Tuning a minibinder against a peptidase C39-like protein

The binder covered a tyrosine-rich surface on a peptidase C39-like domain-containing protein from Streptomycetaceae. One strand of the 92-residue minibinder paired with a strand of this target, while a long binder helix lay across the aromatic side chains next to it.

Target sequence: MQAQQQSNWCWAAGGNTIAAYYGYSYSQNQFCNAAFGRSVNSTCPNSQASLAEVQNALYWIGINPGSYVSGYLRYATVQGEIDAGRPVETRIQWSSGGGHMNVLYGYDSGNNWLYWGDPWPSNYRYNWGDYNYYVSNGSFSWTHSLYRIGA

Starting binder sequence: MKKKKKKKRKKINEILKELKELAKESGGDGVIEILIPEVDEEGEESEITSISLDSSKPSSKEAVKKLEELLRELNEAELEEERERERERERQ

The predicted pose of the binder on its target:
Amino acid sequence: MQAQQQSNWCWAAGGNTIAAYYGYSYSQNQFCNAAFGRSVNSTCPNSQASLAEVQNALYWIGINPGSYVSGYLRYATVQGEIDAGRPVETRIQWSSGGGHMNVLYGYDSGNNWLYWGDPWPSNYRYNWGDYNYYVSNGSFSWTHSLYRIGA
Amino acid sequence: MKKKKKKKRKKINEILKELKELAKESGGDGVIEILIPEVDEEGEESEITSISLDSSKPSSKEAVKKLEELLRELNEAELEEERERERERERQ
């Protein structure tokens, strides 16, 4: 899981982590430029983006950009993605305002857990916990999903 | 940080090797599926590998503990890297 290189690039760090998982070697700046249709080696602005921009970059790289949906995924759907070797990018909404993006990289069905990567530089990079907690809790809720990446 | 970083990477790689061996013993039909980053000799994350565990088997309990040890070691390494980047910014 990559640490984000700019303060608004959780989306780029998440998407570029998945691209690196599939064997591509791009920088987050290149990922950002691809997402916005910019010259690949220009300096990309430190801008927020949605999972749609993640899809644009993945498509440009040559990875099936998957399905962008509103809402969280059912646990069985996440299991199906991980079993197929496909990480999932998620967007969460903070109760305090604003959003963030993480990458689901595993599950433990015996404990009803997910494993997720967080690109925020000062946070624990590798996290795990209850699926129902990740869907909704006092701090955040899971609002959007990008899955079937590389399918 | 050269000597300390190299020692930390060696430890992480040893834990990952042990985890892979324990996962093979579980037979790979997992209740637990993890896509774990591999770390090269220089500490760069080069790829993510799949590890599958059947948590109902006794060897899988040891593998789960090893997985948690690996993830904690990776988290410590990442936080130390961030603290170093912060120190470099403060010197400039």
């Amino acid at each position: 899981m990559q640490a984000q290189q700019q303060s608004n690039w959780c989306w780029a760090a998440g998407g570029n982590t998945i691209a690196a998982y599939y064997g591509y070697s791009y920088s987050q700046n290149q990922f950002c430029n691809a997402a916005f249709g910019r010259s690949v080696n220009s300096t990309c602005p430190n801008s927020q983006a949605s999972l749609a921009e993640v899809q644009n970059a993945l498509y440009w790289i040559g990875i099936n950009p998957g399905s962008y949906v509103s809402g969280y995924l059912r646990y069985a759907t996440v299991q199906g993605e991980i079993d197929a070797g496909r990480p999932v990018e998620t967007r969460i909404q903070w109760s305090s305002g604003g959003g963030h993006m993480n990458v689901l990289y595993g599950y433990d069905s015996g404990n009803n857990w997910l494993y997720w990567g967080d690109p925020w530089p000062s946070n624990y990079r590798y996290n795990w916990g209850d699926y129902n907690y990740y869907v909704s809790n006092g701090s955040f809720s899971w609002t959007h999903s990008l899955y079937r990446i590389g399918a | 940080m050269k000597k300390k970083k190299k020692k930390k990477r060696k430890k992480i790689n040893e834990i990952l090797k042990e985890l892979k061996e324990l996962a093979k013993e579980s037979g790979g039909d997992g209740v637990i599926e993890i896509l774990i980053p591999e770390v090269d000799e220089e500490g760069e994350e080069s790829e993510i590998t799949s590890i599958s565990l059947d948590s109902s088997k006794p060897s899988s309990k040891e593998a789960v503990k090893k997985l948690e040890e690996l993830l904690r070691e990776l988290n410590e390494a990442e936080l130390e890297e961030e603290r170093e980047r912060e120190r470099e910014r403060e010197r400039q």

All structures and outcomes described here were computed, and none was measured. Each step made a few swaps in the binder and was compared with the working design, the best one up to that point.

Step 1 changed Ser50 to Leu, Lys65 to Glu and Glu78 to Asp. Only Glu78 had a steady contact, a salt bridge with target Arg125. The result was a large predicted loss, and the binder could not be placed reliably. Aspartate has less reach than glutamate, but the contacts did not establish the cause.

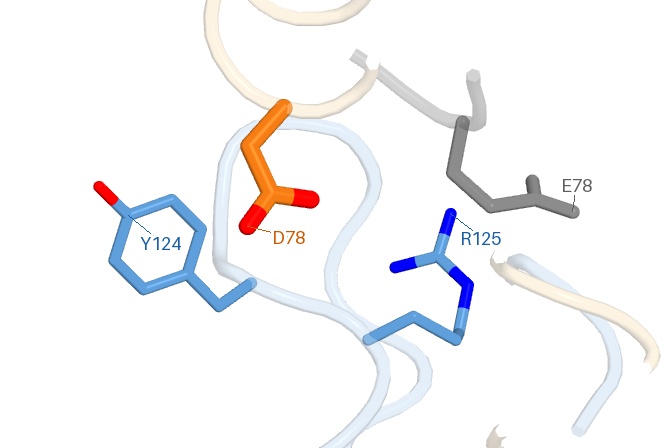
Glu78 to Asp on the earlier pose, with the old side chain gray, the new one orange, and target Tyr124 and Arg125 blue. Here and below, any dashes link polar atoms that lie close in one sampled model; a bond that most other predictions lack is treated as absent in the text.

Step 2 swapped Ile48 to Tyr and Leu67 to Ile, residues that had rested on target Tyr21 and Tyr115 respectively. A large predicted loss followed, with no dependable binding arrangement. The bulkier ring may have crowded its site, or isoleucine, which branches near the backbone, may have suited the helix poorly.

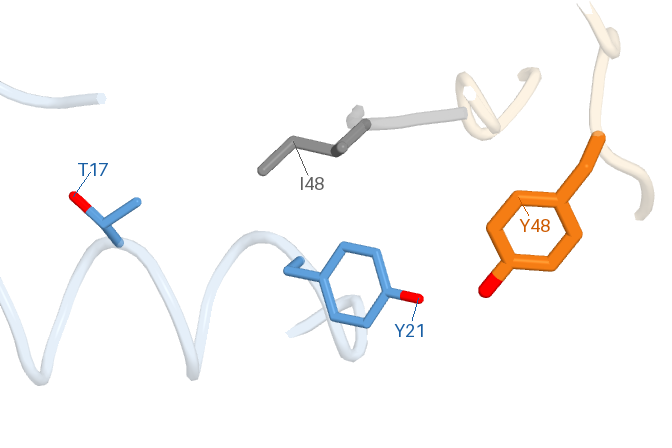
Ile48 to Tyr on the earlier pose, near target Thr17 and Tyr21.

Step 3 combined Glu45 to Phe, Leu71 to Val and Glu82 to Val. Glu45 had grazed target Met1, Leu71 had nestled among target Tyr115, Tyr126 and Trp128, and Glu82 had touched target Pro121. This was a predicted loss. Phe45 found target Ala20 through Gly23 and Val82 kept its predecessor's contact, but Val71 reached only the tryptophan. Binder Leu67 also left target Tyr115, and Glu78 traded its salt bridge for a hydrogen bond to target Tyr126. Thinner packing along the helix probably outweighed the new loop contacts.

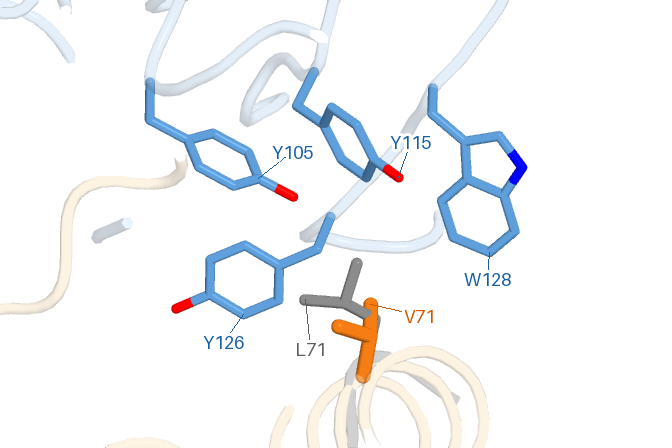
Leu71 to Val among target Tyr105, Tyr115, Tyr126 and Trp128.

Step 4 tried Leu35 to Tyr with Glu45 to Ile. Glu45 sat loosely by target Met1, whereas Leu35 paired its backbone with target Tyr105 and fitted against target Tyr21, Ile82, Gly85 and Pro87. The predicted loss was large, and no trustworthy pose emerged. That snug site may have lacked room for a ring with a polar tip.

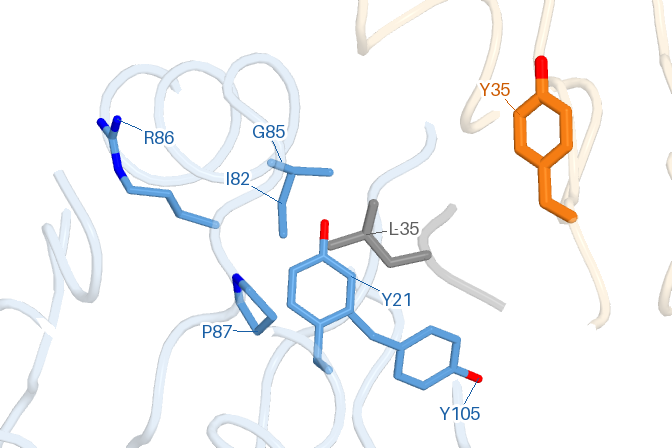
Leu35 to Tyr on the earlier pose, among target Tyr21, Ile82, Pro87 and Tyr105.

In step 5, Val31 to Ile accompanied Asn75 to Gln. Val31 had paired with target Ser109, and Asn75 had hydrogen-bonded to the backbone of target Arg125 and Tyr126. The pair brought a large predicted loss and left the binder's placement uncertain. Hydrogen bonds to a backbone demand precise spacing, so glutamine's extra carbon may have mattered.

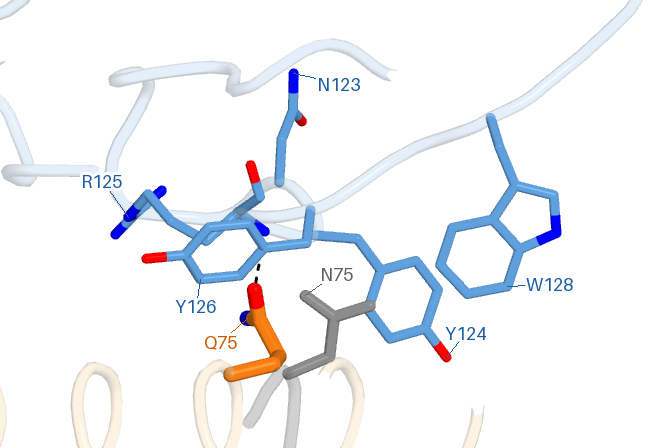
Asn75 to Gln beside target Tyr124, Arg125 and Tyr126.

Step 6 changed Pro37 to Ala, Ile48 to Arg and Leu79 to Ile. Pro37 had brushed target Tyr126, Ile48 had lain on target Tyr21, and Leu79 had covered target Ser122 and Tyr124. Again the predicted loss was large, with no reliable pose. A long, charged residue at a packing position was one plausible cause.

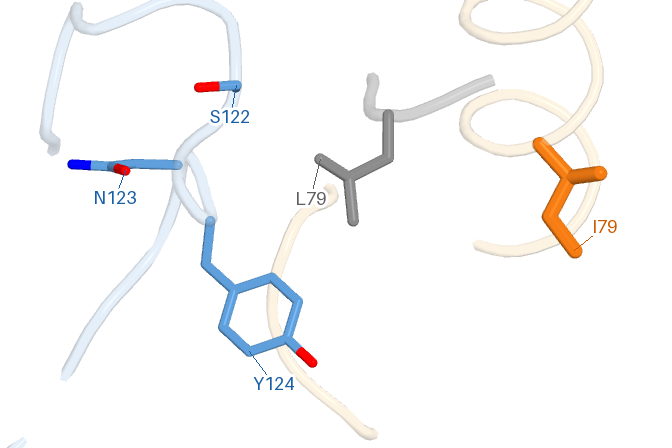
Leu79 to Ile on the earlier pose, by target Ser122, Asn123 and Tyr124.

Step 7 brought Glu45 to Trp, Leu67 to Val and Asn75 to Phe. The old residues had, in turn, skimmed target Met1, leaned on target Tyr115 and bonded to the target backbone. The outcome was a predicted loss. Trp45 found no steady partner and Val67 stayed on its tyrosine. Phe75 lay on target Tyr124 through Tyr126 without the hydrogen bonds, and although some contacts formed elsewhere, binder Leu79 and Glu82 lost theirs. The ring may have lifted that end of the helix.

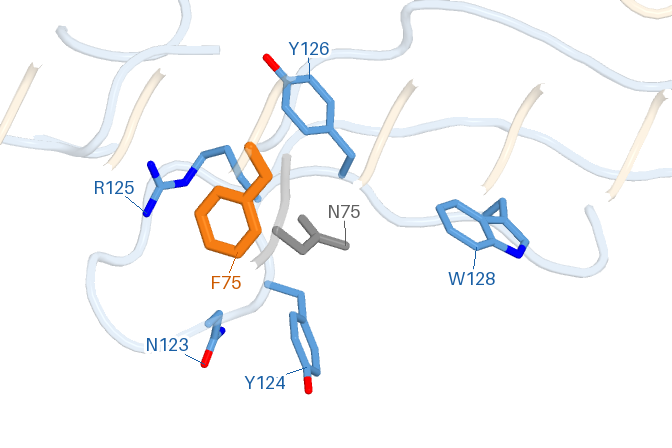
Asn75 to Phe beside target Tyr124, Arg125 and Tyr126.

Step 8 swapped Glu45 to Lys and Glu78 to Thr, replacing a faint contact with target Met1 and the bridge to target Arg125. The prediction was essentially unchanged, so the starting binder remained the working design. Lys45 grazed target Ala20, and Thr78 still touched the arginine, suggesting that the salt bridge itself was dispensable.

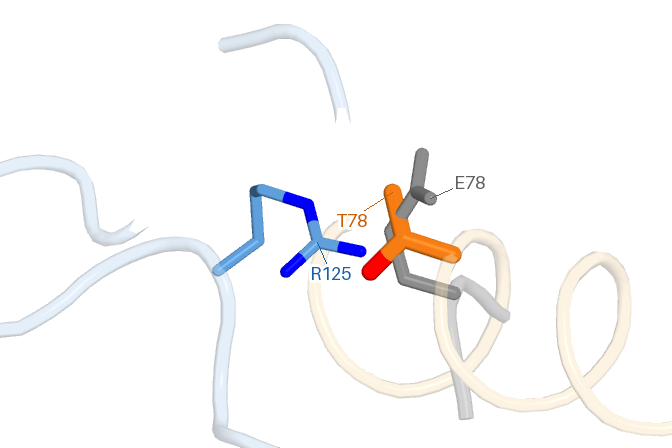
Glu78 to Thr next to target Arg125.

Step 9 paired Leu71 to Asn, in the target's aromatic cluster, with Glu82 to Asp, against target Pro121. It gave a large predicted loss and no convincing pose. A small polar amide was probably a poor substitute for leucine among rings, though the shortened acid may have contributed.

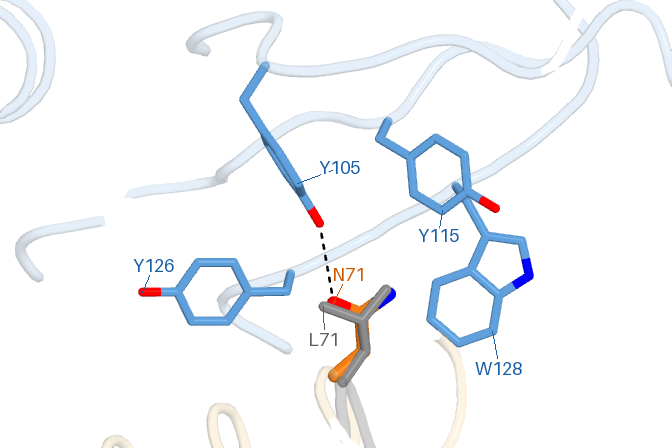
Leu71 to Asn among target Tyr105, Tyr115, Tyr126 and Trp128.

Step 10 changed Glu33 to His and Ile34 to Val. Glu33 had touched target Ile82 and paired with target Tyr107, close to the like charge of target Asp83. Ile34 had lain on target Tyr105, Gly106 and Tyr115. This was a predicted gain, and both swaps entered the working design. His33 retained only target Ile82 and Val34 only target Tyr105, so relief of charge repulsion seemed a likelier explanation than better packing.

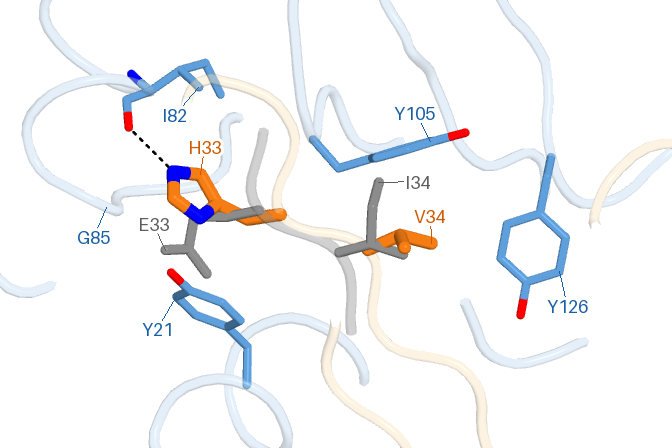
Glu33 to His and Ile34 to Val near target Ile82 and Tyr105, with the old binder overlaid on the new pose.

Step 11 tried Gly30 to Met, Val31 to Asp and His33 to Val. Gly30 had no steady partner, Val31 by now only skimmed target Tyr107, and His33 rested on target Ile82. A large predicted loss resulted, without a credible pose. Losing a flexible glycine or adding an acid near the target's aspartates could have been responsible.

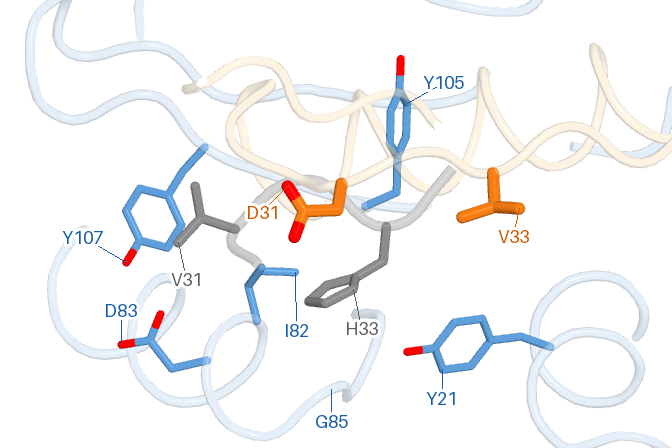
His33 to Val and Val31 to Asp on the earlier pose, near target Ile82, Asp83 and Tyr107.

Step 12 swapped Leu71 to Glu and Glu82 to Lys. The leucine had been touching target Tyr126 and Trp128, and the glutamate target Pro121. The predicted loss was large. Glu71 hydrogen-bonded to target Tyr105 and Lys82 to the proline's backbone, but these bonds probably could not repay the cost of taking a charge out of water and into an aromatic patch.

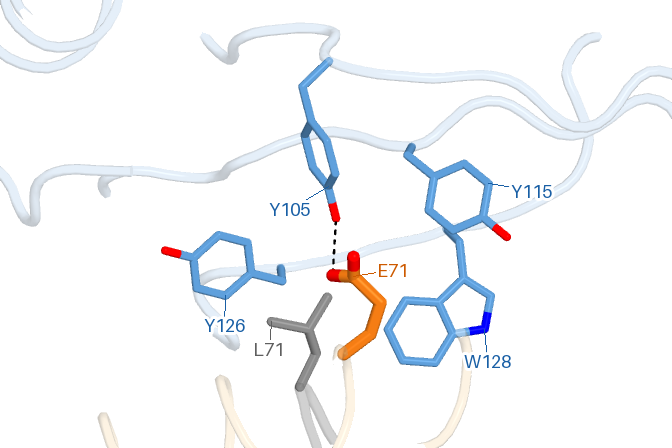
Leu71 to Glu among target Tyr105, Tyr115, Tyr126 and Trp128.

Step 13 combined Glu76 to Lys, at the fringe of target Tyr124, with Glu82 to Gln, on target Pro121. A predicted loss followed. Lys76 made no lasting contact and Gln82 stayed on the proline, so the contacts offered little explanation.

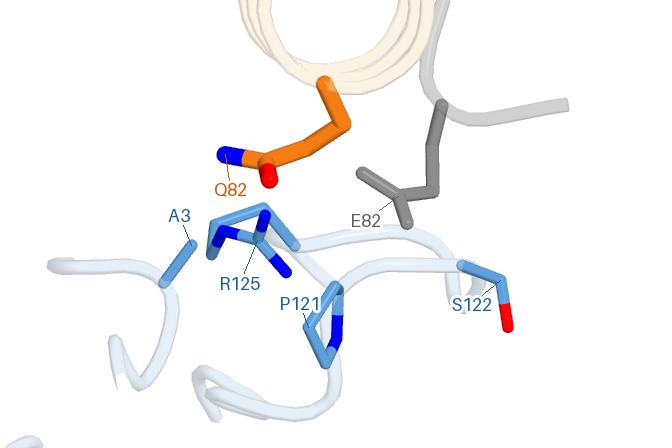
Glu82 to Gln near target Pro121, Ser122 and Arg125.

Step 14 changed Val31 to Asn and Glu68 to Leu. Both had made only glancing contacts, Val31 with target Tyr107 and Glu68 with target Trp113, Tyr115 and Trp128. The pair produced a predicted gain and was carried forward. Asn31 made backbone hydrogen bonds with target Ser109, and Leu68 settled on both tryptophans. Firmer strand pairing, wider nonpolar cover or both could have helped.

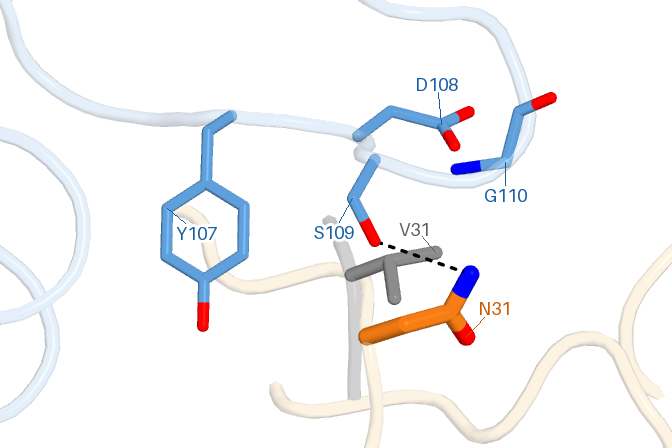
Val31 to Asn beside target Tyr107 through Gly110, with the old binder overlaid on the new pose.

Step 15 brought His33 to Lys, Val39 to Ile and Ser50 to Leu. His33 at this stage touched target Ile82, hydrogen-bonded to target Asp83 and paired with target Tyr107, while the other two had no steady partners. A predicted gain put all three into the working design. Lys33 formed a salt bridge with the aspartate, Leu50 leaned on that same residue, and Ile39 stayed unengaged. Binder Asn31 added a hydrogen bond to target Asp108, and Leu35 added packing against target Arg86 and Tyr105. Complementary charge was a likely contributor, and Leu50, part of the loss in step 1, proved acceptable in this company.

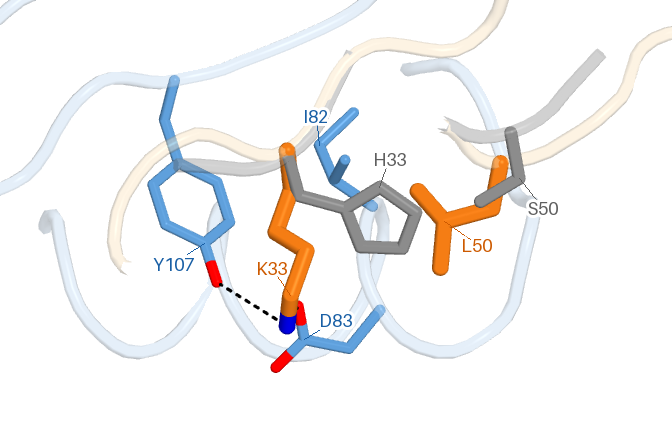
His33 to Lys and Ser50 to Leu near target Ile82, Asp83 and Tyr107.

Step 16 tried Lys33 to Val, Val34 to Asn and Arg85 to Phe. Lys33 had bridged to target Asp83, Val34 had touched target Tyr105 and Tyr115, and Arg85 had sat near the like-charged target Arg125. The outcome was a large predicted loss. The binder shifted, none of the new residues held a contact, and Asn31 lost its hydrogen bonds. Removing a salt bridge and a nonpolar neighbor together probably unseated the strand.

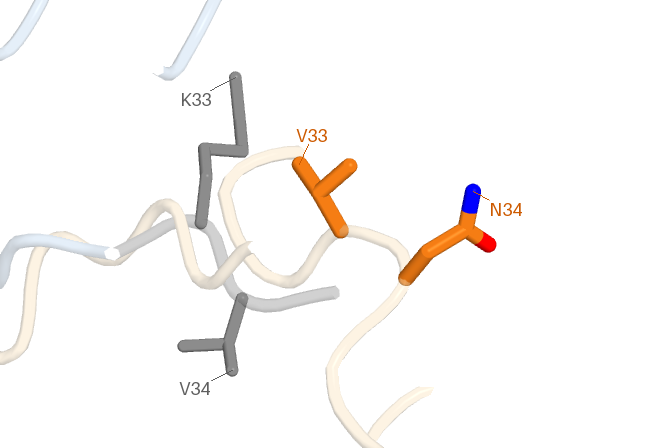
Lys33 to Val and Val34 to Asn, with the old binder overlaid on the new pose.

Step 17 swapped Lys5 to Leu and Ile48 to Pro. Lys5 had no steady contact, while Ile48 touched target Tyr21 and Pro87 and shared a backbone hydrogen bond with that tyrosine. The prediction held level, and neither swap was kept. Leu5 stayed unengaged, and Pro48 still touched the tyrosine, though its backbone bond and one from binder Glu45 were gone. Those bonds apparently added little.

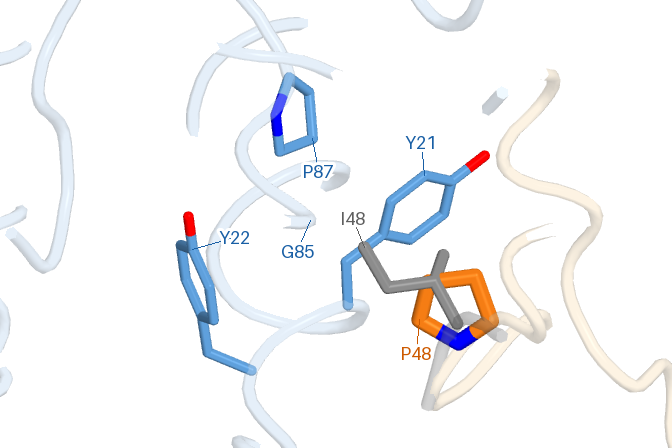
Ile48 to Pro near target Tyr21, Tyr22, Gly85 and Pro87.

The best design overall came from step 15 and represented a large predicted gain over the start, with a confidently modelled interface. It carried Val31 to Asn, Glu33 to Lys, Ile34 to Val, Val39 to Ile, Ser50 to Leu and Glu68 to Leu.

Final binder sequence: MKKKKKKKRKKINEILKELKELAKESGGDGNIKVLIPEIDEEGEESEITLISLDSSKPSSKEAVKKLLELLRELNEAELEEERERERERERQ

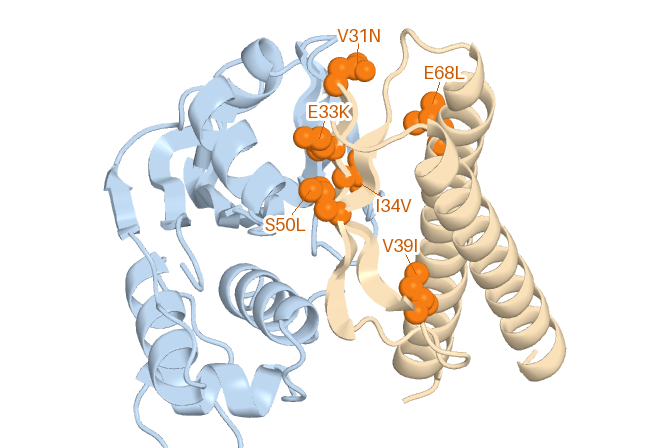
The whole final complex, with the target pale blue, the binder pale orange and the side chains changed from the start as orange spheres.

Because swaps always came in groups, the lessons for single positions remained inferences. The predictions favored a binder strand paired with target Tyr105, Tyr107 and Ser109. It did best with a neutral hydrogen-bonding residue at 31, a positive charge at 33 facing target Asp83, a compact nonpolar residue at 34 and leucine at 35. On the binder helix, they favored leucines at 67, 68, 71 and 74 over target Tyr115, Tyr126 and Trp128, with asparagine at 75 reaching the target backbone. Leu79 and Glu82 completed the helix contact, and every variant that replaced either lost ground.

The predictions disfavored designs with small or polar residues at binder position 71, larger ones at 35, 48 or 75, or valine at 33. Aromatic residues at 45 came with no net benefit, and the salt bridge at 78 appeared optional. Overall they favored matched charge along the paired strand and close nonpolar cover over the target's rings.